# Mutating a nanobody against a Chryseobacterium efflux pump

The starting design is a 118-residue nanobody (VHH), modelled against a Chryseobacterium multidrug resistance efflux pump, where it lies across a helical surface and reaches a neighbouring loop. The target sequence may represent just one domain of the protein.

Target sequence: MAGIRDILLVIQNLSTVTDLKFVGGTSLFIQEKTTDINDVDVLVQDIQEISKVYNIILIDEPVYKFENRRRGYCVHNDVMIDVFIQENNEETILVGTRAKCSTIDAQIVFLEKTLSLNLLSEKRQSTIAEIHYLKSIR

Starting nanobody: QVQLVESGGGLVQPGGSLRLSCVDSRSISGVLFMNWYRQAPGKERELVAALTRFGLAAYADSVKGRFTISRDNAKNTVYLQMRDLKPEDTAVYYCNLFDLAENEDSPWGQGTQVTVSS

The predicted pose of the binder on its target:
Amino acid sequence: MAGIRDILLVIQNLSTVTDLKFVGGTSLFIQEKTTDINDVDVLVQDIQEISKVYNIILIDEPVYKFENRRRGYCVHNDVMIDVFIQENNEETILVGTRAKCSTIDAQIVFLEKTLSLNLLSEKRQSTIAEIHYLKSIR
Amino acid sequence: QVQLVESGGGLVQPGGSLRLSCVDSRSISGVLFMNWYRQAPGKERELVAALTRFGLAAYADSVKGRFTISRDNAKNTVYLQMRDLKPEDTAVYYCNLFDLAENEDSPWGQGTQVTVSS
């Protein structure tokens, strides 16, 4: 399991990547809405700049049937870096001068969109639970 | 432009203690990550301690339980309290205040030398 030092180092390195946004639990962690963090979740338009920092392995399996959505990952020093690849202009908040984070409202909107897709039952339930949680900490 | 100034290093016997200080003329209260790195001769610089803005501290395995990172926002100072020092802790220690300003997350300072020797 990744140590917190390595997770913080990954976040700091990724903050230098142009047009990268922190999403999911990482966004909540940076916004100080949680102290729990186990992996690093980011959104990029493409992997060109992030690939200069970490070797991104693309996942070809479609988890969502949403057009233009890709997914990749990297494991660095046991830190899982989960990369979403999608053109979007979702609302962000800047924490400090460099950490662009998806807003809680933007995360809710995204998750609600995924419920309109044909999700597996288990994933649908976890998504609904996550939406409920996000609404409670907004 | 004034930059980070590290101090508090010195020569100490094994088992000894030192407290390093890092001072910047700019406010540190908004800084996302406050870091201490070290670099021994012939080695790459390594992150030994990090402190988030809300107080979460993280350490390299080699220093856990012996080093403590802290800050005093009123003095714009970040500290590294080092206890039970070992010869392998010998290095130049550098402070890094990540995300202080756009375009200037930090040039490295001169550092402060810690030498642990009997």

Residues are numbered sequentially along each chain, without an antibody numbering scheme. All structures and binding effects described here are inferred by computation rather than measured.

Much of the nanobody's interface faces a helix near the target's N terminus. In CDR1, F33 rests against target I11 and Q12, while N35 hydrogen-bonds to Q12. Framework L47 lies against target R5 and L9 and hydrogen-bonds to R5 through its backbone, and framework A60 also meets R5. In CDR2, T52 touches target L8, L56 covers target I4 and F29, and A58 sits against target I4 and R5.

Nearby, binder R53 forms a salt bridge with target E32, and binder F54 leans on target F29, E32 and T35. In CDR3, F98 spans target Q12, S15 and R98, while D99 engages the target stretch from G96 to R98.

Each candidate is made from, and compared with, the best design so far, called the parent sequence.

## 1. A101G

The predicted effect of A101G, in CDR3, is negative. The alanine only grazes target T97, yet with glycine the nanobody cannot be placed reliably. So slight a contact explains little, and the cost may instead come from the extra flexibility that glycine gives a loop. Alanine stays.

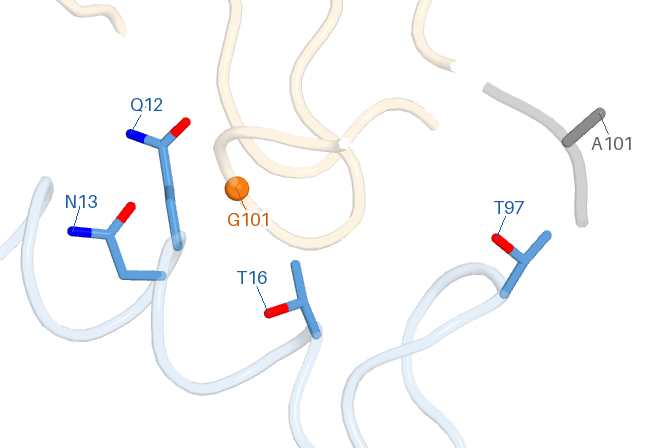
A101G is laid onto the earlier design's pose, with the old side chain gray, the new residue orange, and target Q12, N13, T16 and T97 blue. Here and below, any dashes link polar atoms that lie close in one sampled model; the discussion ignores those that don't recur across predictions.

## 2. A101D

At the same position, A101D is predicted to diminish binding sharply. A charged carboxylate replaces the small methyl group beside target T97, and no dependable binding arrangement emerges. Aspartate may be difficult to accommodate or keep hydrated here. Together with the glycine result, this suggests that alanine offers a useful mix of small size and backbone restraint.

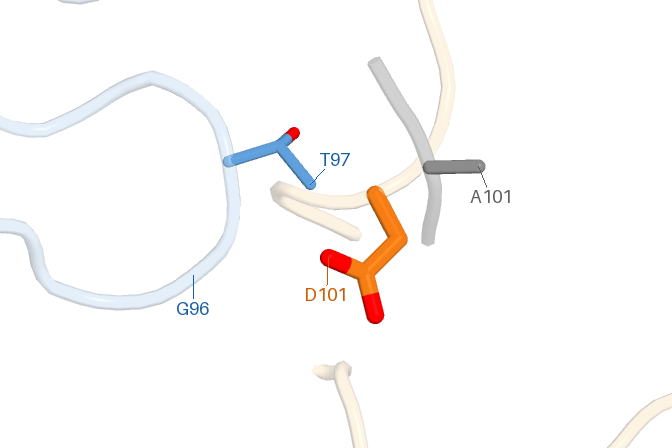
A101D is shown beside target G96 and T97.

## 3. D99T

With D99T in CDR3, predicted affinity decreases greatly. The aspartate lies against target G96 and hydrogen-bonds to the backbone of target T97 and R98, as well as to the T97 side chain. With threonine, the position of the nanobody becomes uncertain. A carboxylate is well suited to accepting hydrogen bonds from neighbouring backbone amides, a job that a single hydroxyl probably cannot take over.

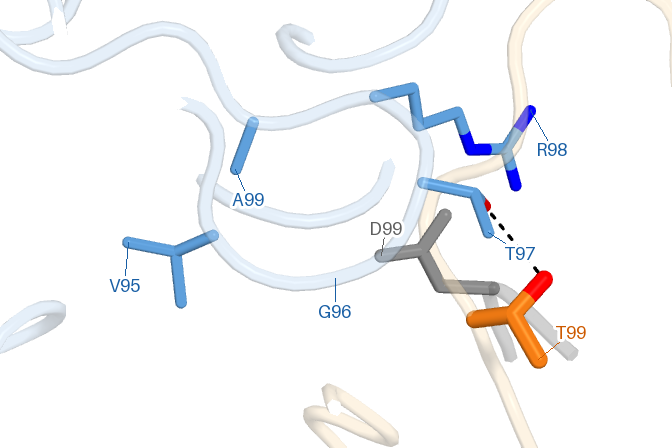
D99T is shown with the target stretch from V95 to A99.

## 4. N96L

The modelled interface deteriorates badly with N96L, also in CDR3. Binder N96 makes only marginal contact with target Q12, and the leucine candidate has no trustworthy placement. Leucine is similar in size but has no side-chain hydrogen-bonding groups, so it may upset the polar surroundings of target Q12 or the support at the base of CDR3. The starting design remains the parent sequence.

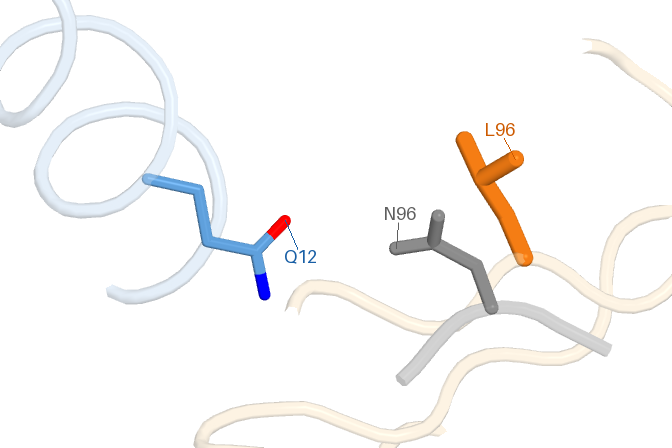
N96L is shown next to target Q12.

## 5. E102P

The CDR3 mutation E102P is predicted to boost binding. Glutamate has no lasting contact with the target, and proline merely brushes target R98, which seems too little to account for the gain. Because its ring restricts the backbone, proline may help hold CDR3 in a shape that suits the target. E102P is carried forward into the parent sequence.

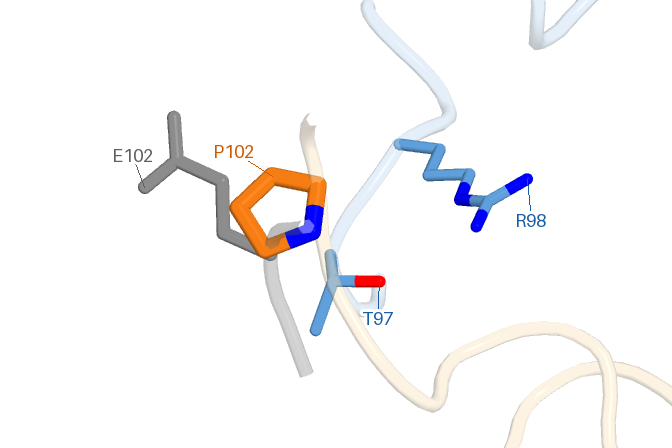
E102P is shown with target T97 and R98.

## 6. Y59H

The candidate bearing Y59H in CDR2 is far inferior by the score. Tyrosine has a faint contact with target R5 that histidine does not maintain. Elsewhere, binder D99 gains a hydrogen bond to target T97. These small changes do not explain the size of the loss, though the tyrosine may support the nanobody surface that faces R5. It is retained.

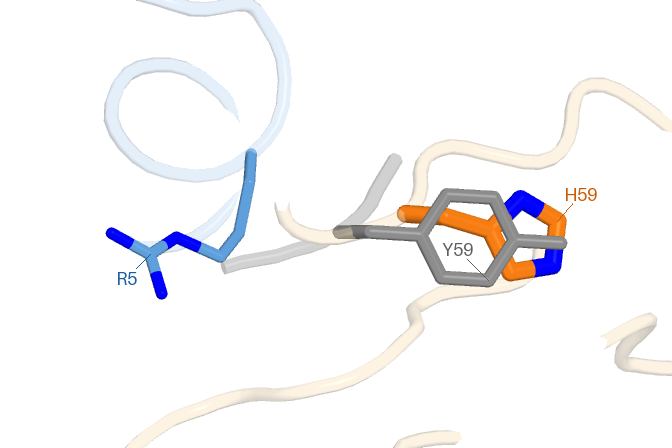
Y59H is shown near target R5.

## 7. F33M

In CDR1, F33M has a strongly negative predicted effect. In the model of the current parent sequence, the phenyl ring sits against L8, I11 and Q12 on the target helix, whereas methionine yields no convincing complex. Both residues are hydrophobic, so the likely difference is shape: a flat, rigid ring may cover this patch better than a flexible chain.

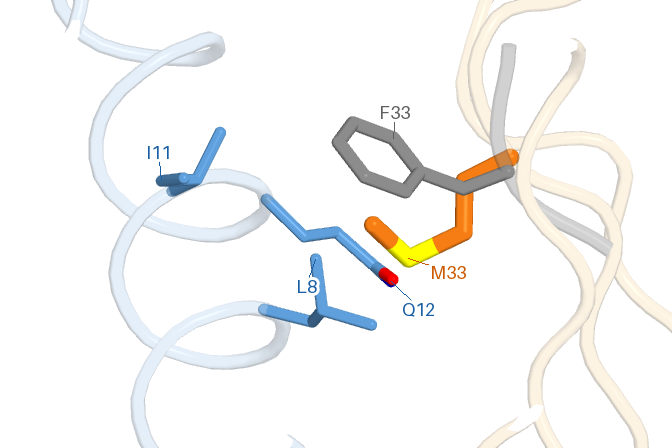
F33M is shown against target L8, I11 and Q12.

## 8. P102L

Predicted affinity decreases steeply when P102L replaces the CDR3 proline. Proline lightly touches target R98, while the leucine candidate cannot be positioned with confidence. Proline is thus preferred over both a charged and a hydrophobic residue, which supports the idea that its value lies in backbone geometry. The parent sequence keeps P102.

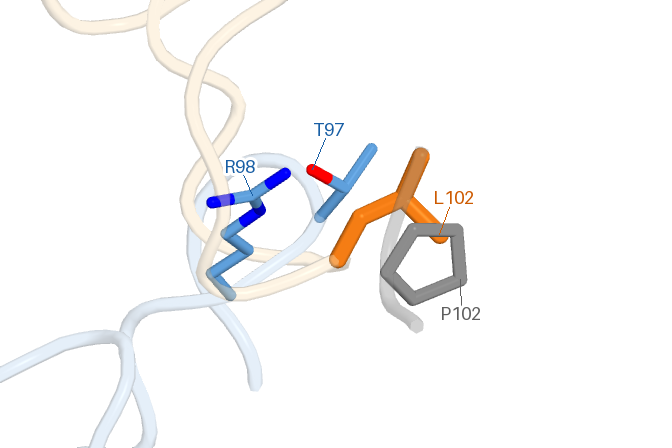
P102L is laid onto the earlier design's pose, near target T97 and R98.

## 9. F54Q

The modelled interface improves with F54Q in CDR2. Phenylalanine contacts target F29, E32 and T35, whereas glutamine keeps only the contact with E32. A neutral, polar amide may be a better neighbour for that acidic residue than a hydrophobic ring, although no new hydrogen bond appears. Touching more of the target is not always an advantage. F54Q joins E102P in the parent sequence.

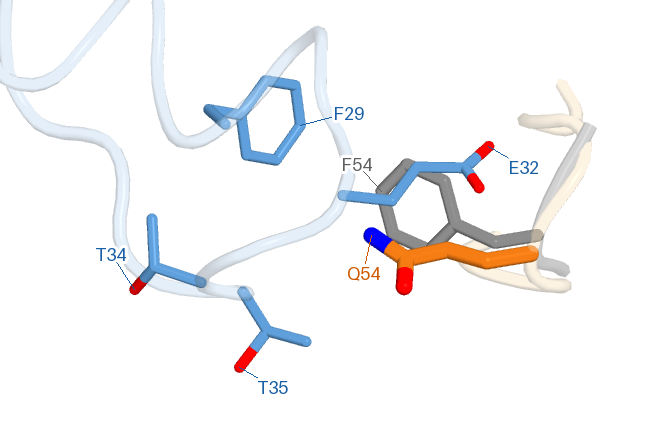
F54Q is shown among target F29, E32, T34 and T35.

## 10. Q54D

Changing the same position again, Q54D is predicted to diminish binding severely. Glutamine rests against target E32, and with aspartate the model settles on no reliable arrangement. Charge repulsion is a plausible cause, since the mutation would place one carboxylate beside another. Polarity alone does not seem to be enough, and glutamine stays.

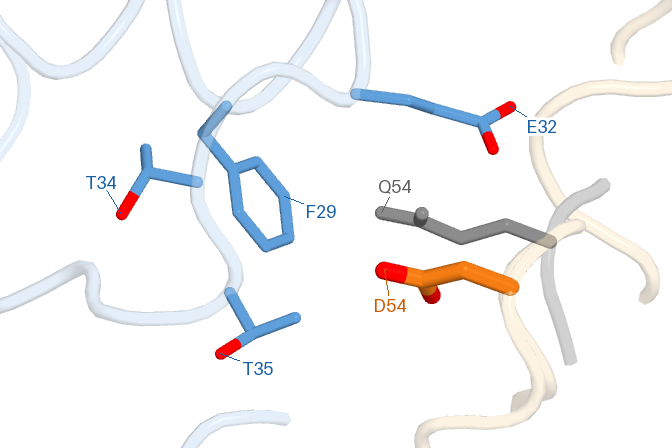
Q54D is shown with target F29, E32, T34 and T35.

## 11. L32V

For L32V in CDR1, the predicted effect is strongly negative. Both side chains contact target V95, but the candidate loses the hydrogen bond from binder D99 to the backbone of target T97, while binder A60 gains contact with target R5. The shorter valine may reach V95 only through a shift that disturbs the nearby CDR3 interaction. Leucine is kept.

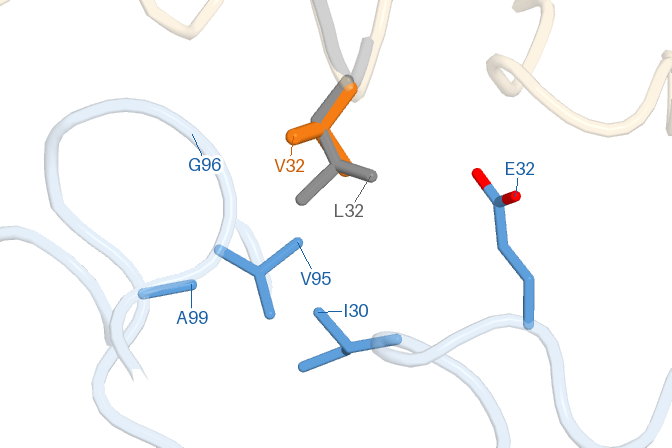
L32V is shown with target I30, E32, V95, G96 and A99.

## 12. T52V

T52V, in CDR2, gives a candidate that is far inferior by the score. Valine has a methyl in place of threonine's hydroxyl and still touches target L8. The model even adds interactions: binder Q54 hydrogen-bonds to the backbone of target F29, binder A60 meets target R5, and the backbone of binder A101 hydrogen-bonds to target R98. The contacts do not explain this result. The hydroxyl may help organize CDR2, and the parent sequence retains it.

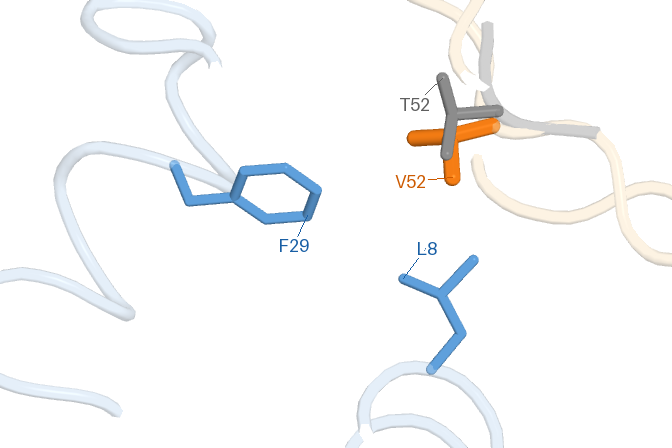
T52V is shown beside target L8 and F29.

## 13. L100F

Predicted affinity is essentially unchanged by L100F in CDR3. Neither leucine nor phenylalanine makes a persistent contact with the target. This side chain probably points away from the interface, which would explain its tolerance despite sitting between sensitive positions. With no clear gain, the mutation is not carried forward.

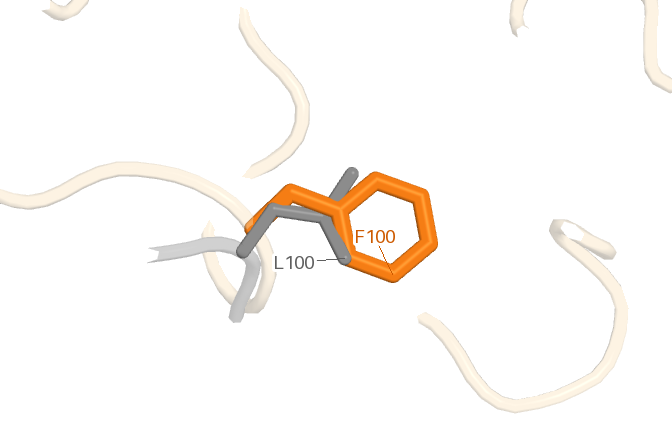
L100F is shown with no target residue close enough to be drawn.

## 14. F98I

The modelled interface deteriorates greatly with the CDR3 mutation F98I. Phenylalanine reaches Q12 and S15 on the target helix and R98 on a target strand, but isoleucine reaches only Q12. A new salt bridge between binder D105 and target R98 does not compensate. The ring appears to bridge parts of the target that a shorter, branched side chain cannot span, and it stays.

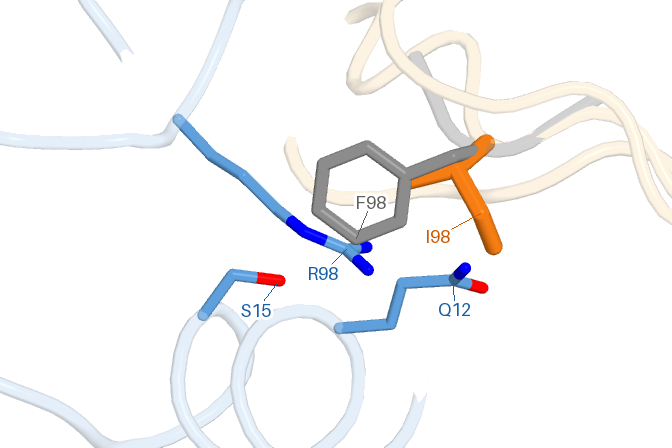
F98I is shown with target Q12, S15 and R98.

## 15. D99T

D99T, now made in the parent sequence containing F54Q and E102P, is again predicted to diminish binding sharply. Here the aspartate side chain hydrogen-bonds to the backbone of target T97, and its own backbone bonds to the T97 side chain. Threonine makes only a backbone-to-backbone bond with T97, while binder A60 gains contact with target R5. A large loss in both backgrounds suggests that the carboxylate itself matters.

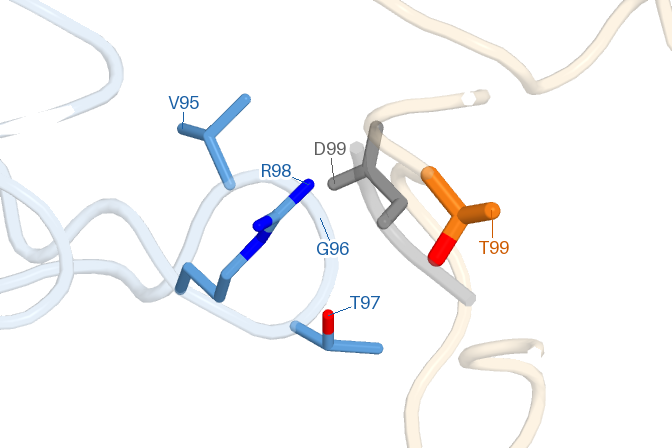
D99T is shown with target V95, G96, T97 and R98.

## 16. F33S

With F33S in CDR1, predicted affinity decreases by a wide margin. The ring covers target I11 and Q12, whereas the serine candidate has no well-defined position on the target. A small, polar side chain would probably leave this patch of helix uncovered. As with methionine, the result points to a need for the broad surface of phenylalanine.

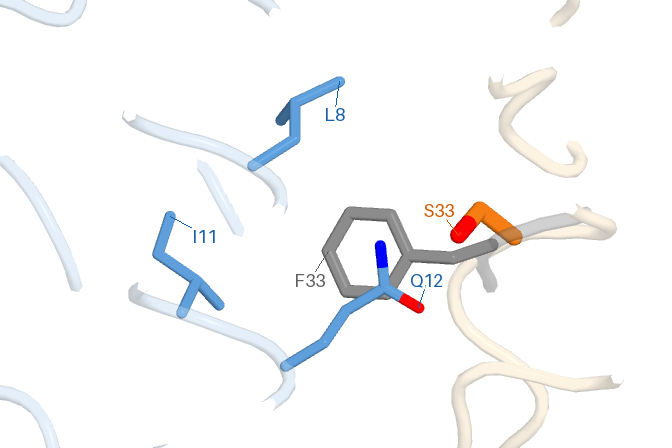
F33S is laid onto the earlier design's pose, beside target L8, I11 and Q12.

## 17. Q54H

The predicted effect of Q54H in CDR2 is negative. Histidine keeps the contact with target E32 and adds one with target F29, but binder D99 loses its hydrogen bond to the backbone of target T97. Both rings tried at this position reach F29 and both trail glutamine, perhaps because a flexible side chain lets the rest of the nanobody settle more favorably. Glutamine is retained.

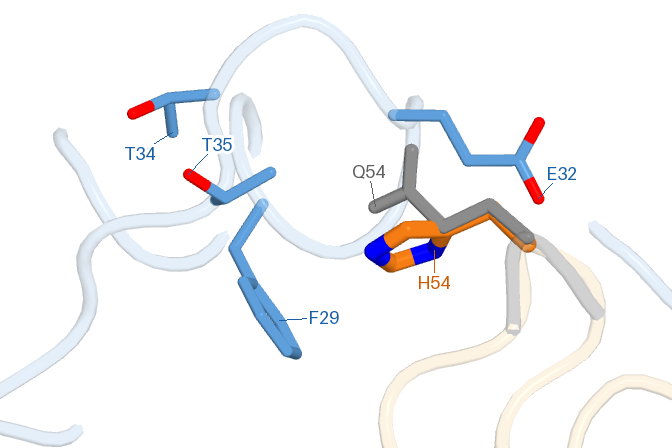
Q54H is shown among target F29, E32, T34 and T35.

## The resulting design and what the target wants

The best design overall carries F54Q and E102P. It is far superior to the starting design by the score, and its interface is predicted with confidence.

Final nanobody: QVQLVESGGGLVQPGGSLRLSCVDSRSISGVLFMNWYRQAPGKERELVAALTRQGLAAYADSVKGRFTISRDNAKNTVYLQMRDLKPEDTAVYYCNLFDLAPNEDSPWGQGTQVTVSS

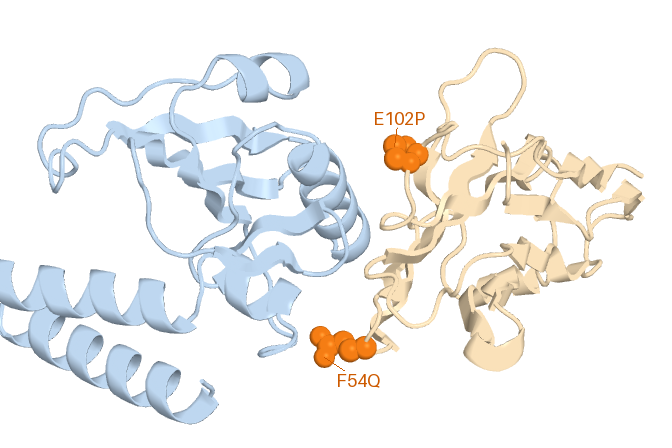
The whole final complex is shown with the target pale blue, the binder pale orange, and the side chains changed by F54Q and E102P as orange spheres.

The predictions favor phenylalanine at binder positions 33 and 98, covering the target helix around Q12, and aspartate at binder position 99, hydrogen-bonding to the backbone of target T97. They also favor binder L32 against target V95 and binder T52 against target L8. Binder N35, L47, L56 and A58 complete the contact with the helical surface, and binder R53 pairs with target E32, but these positions are not mutated, so their preferences remain untested.

The predicted gains come from a neutral, flexible, polar glutamine at binder position 54, beside target E32, and from a proline at binder position 102 that probably steadies CDR3. Binder position 100 accepts either leucine or phenylalanine.

The predictions disfavor placing an acidic residue next to target E32, removing the rings at binder positions 33 and 98, or trading the D99 carboxylate for a hydroxyl. They also argue for caution with seemingly mild swaps such as L32V and T52V, and for keeping binder Y59, N96 and A101, which make little contact with the target yet are costly to replace in the models.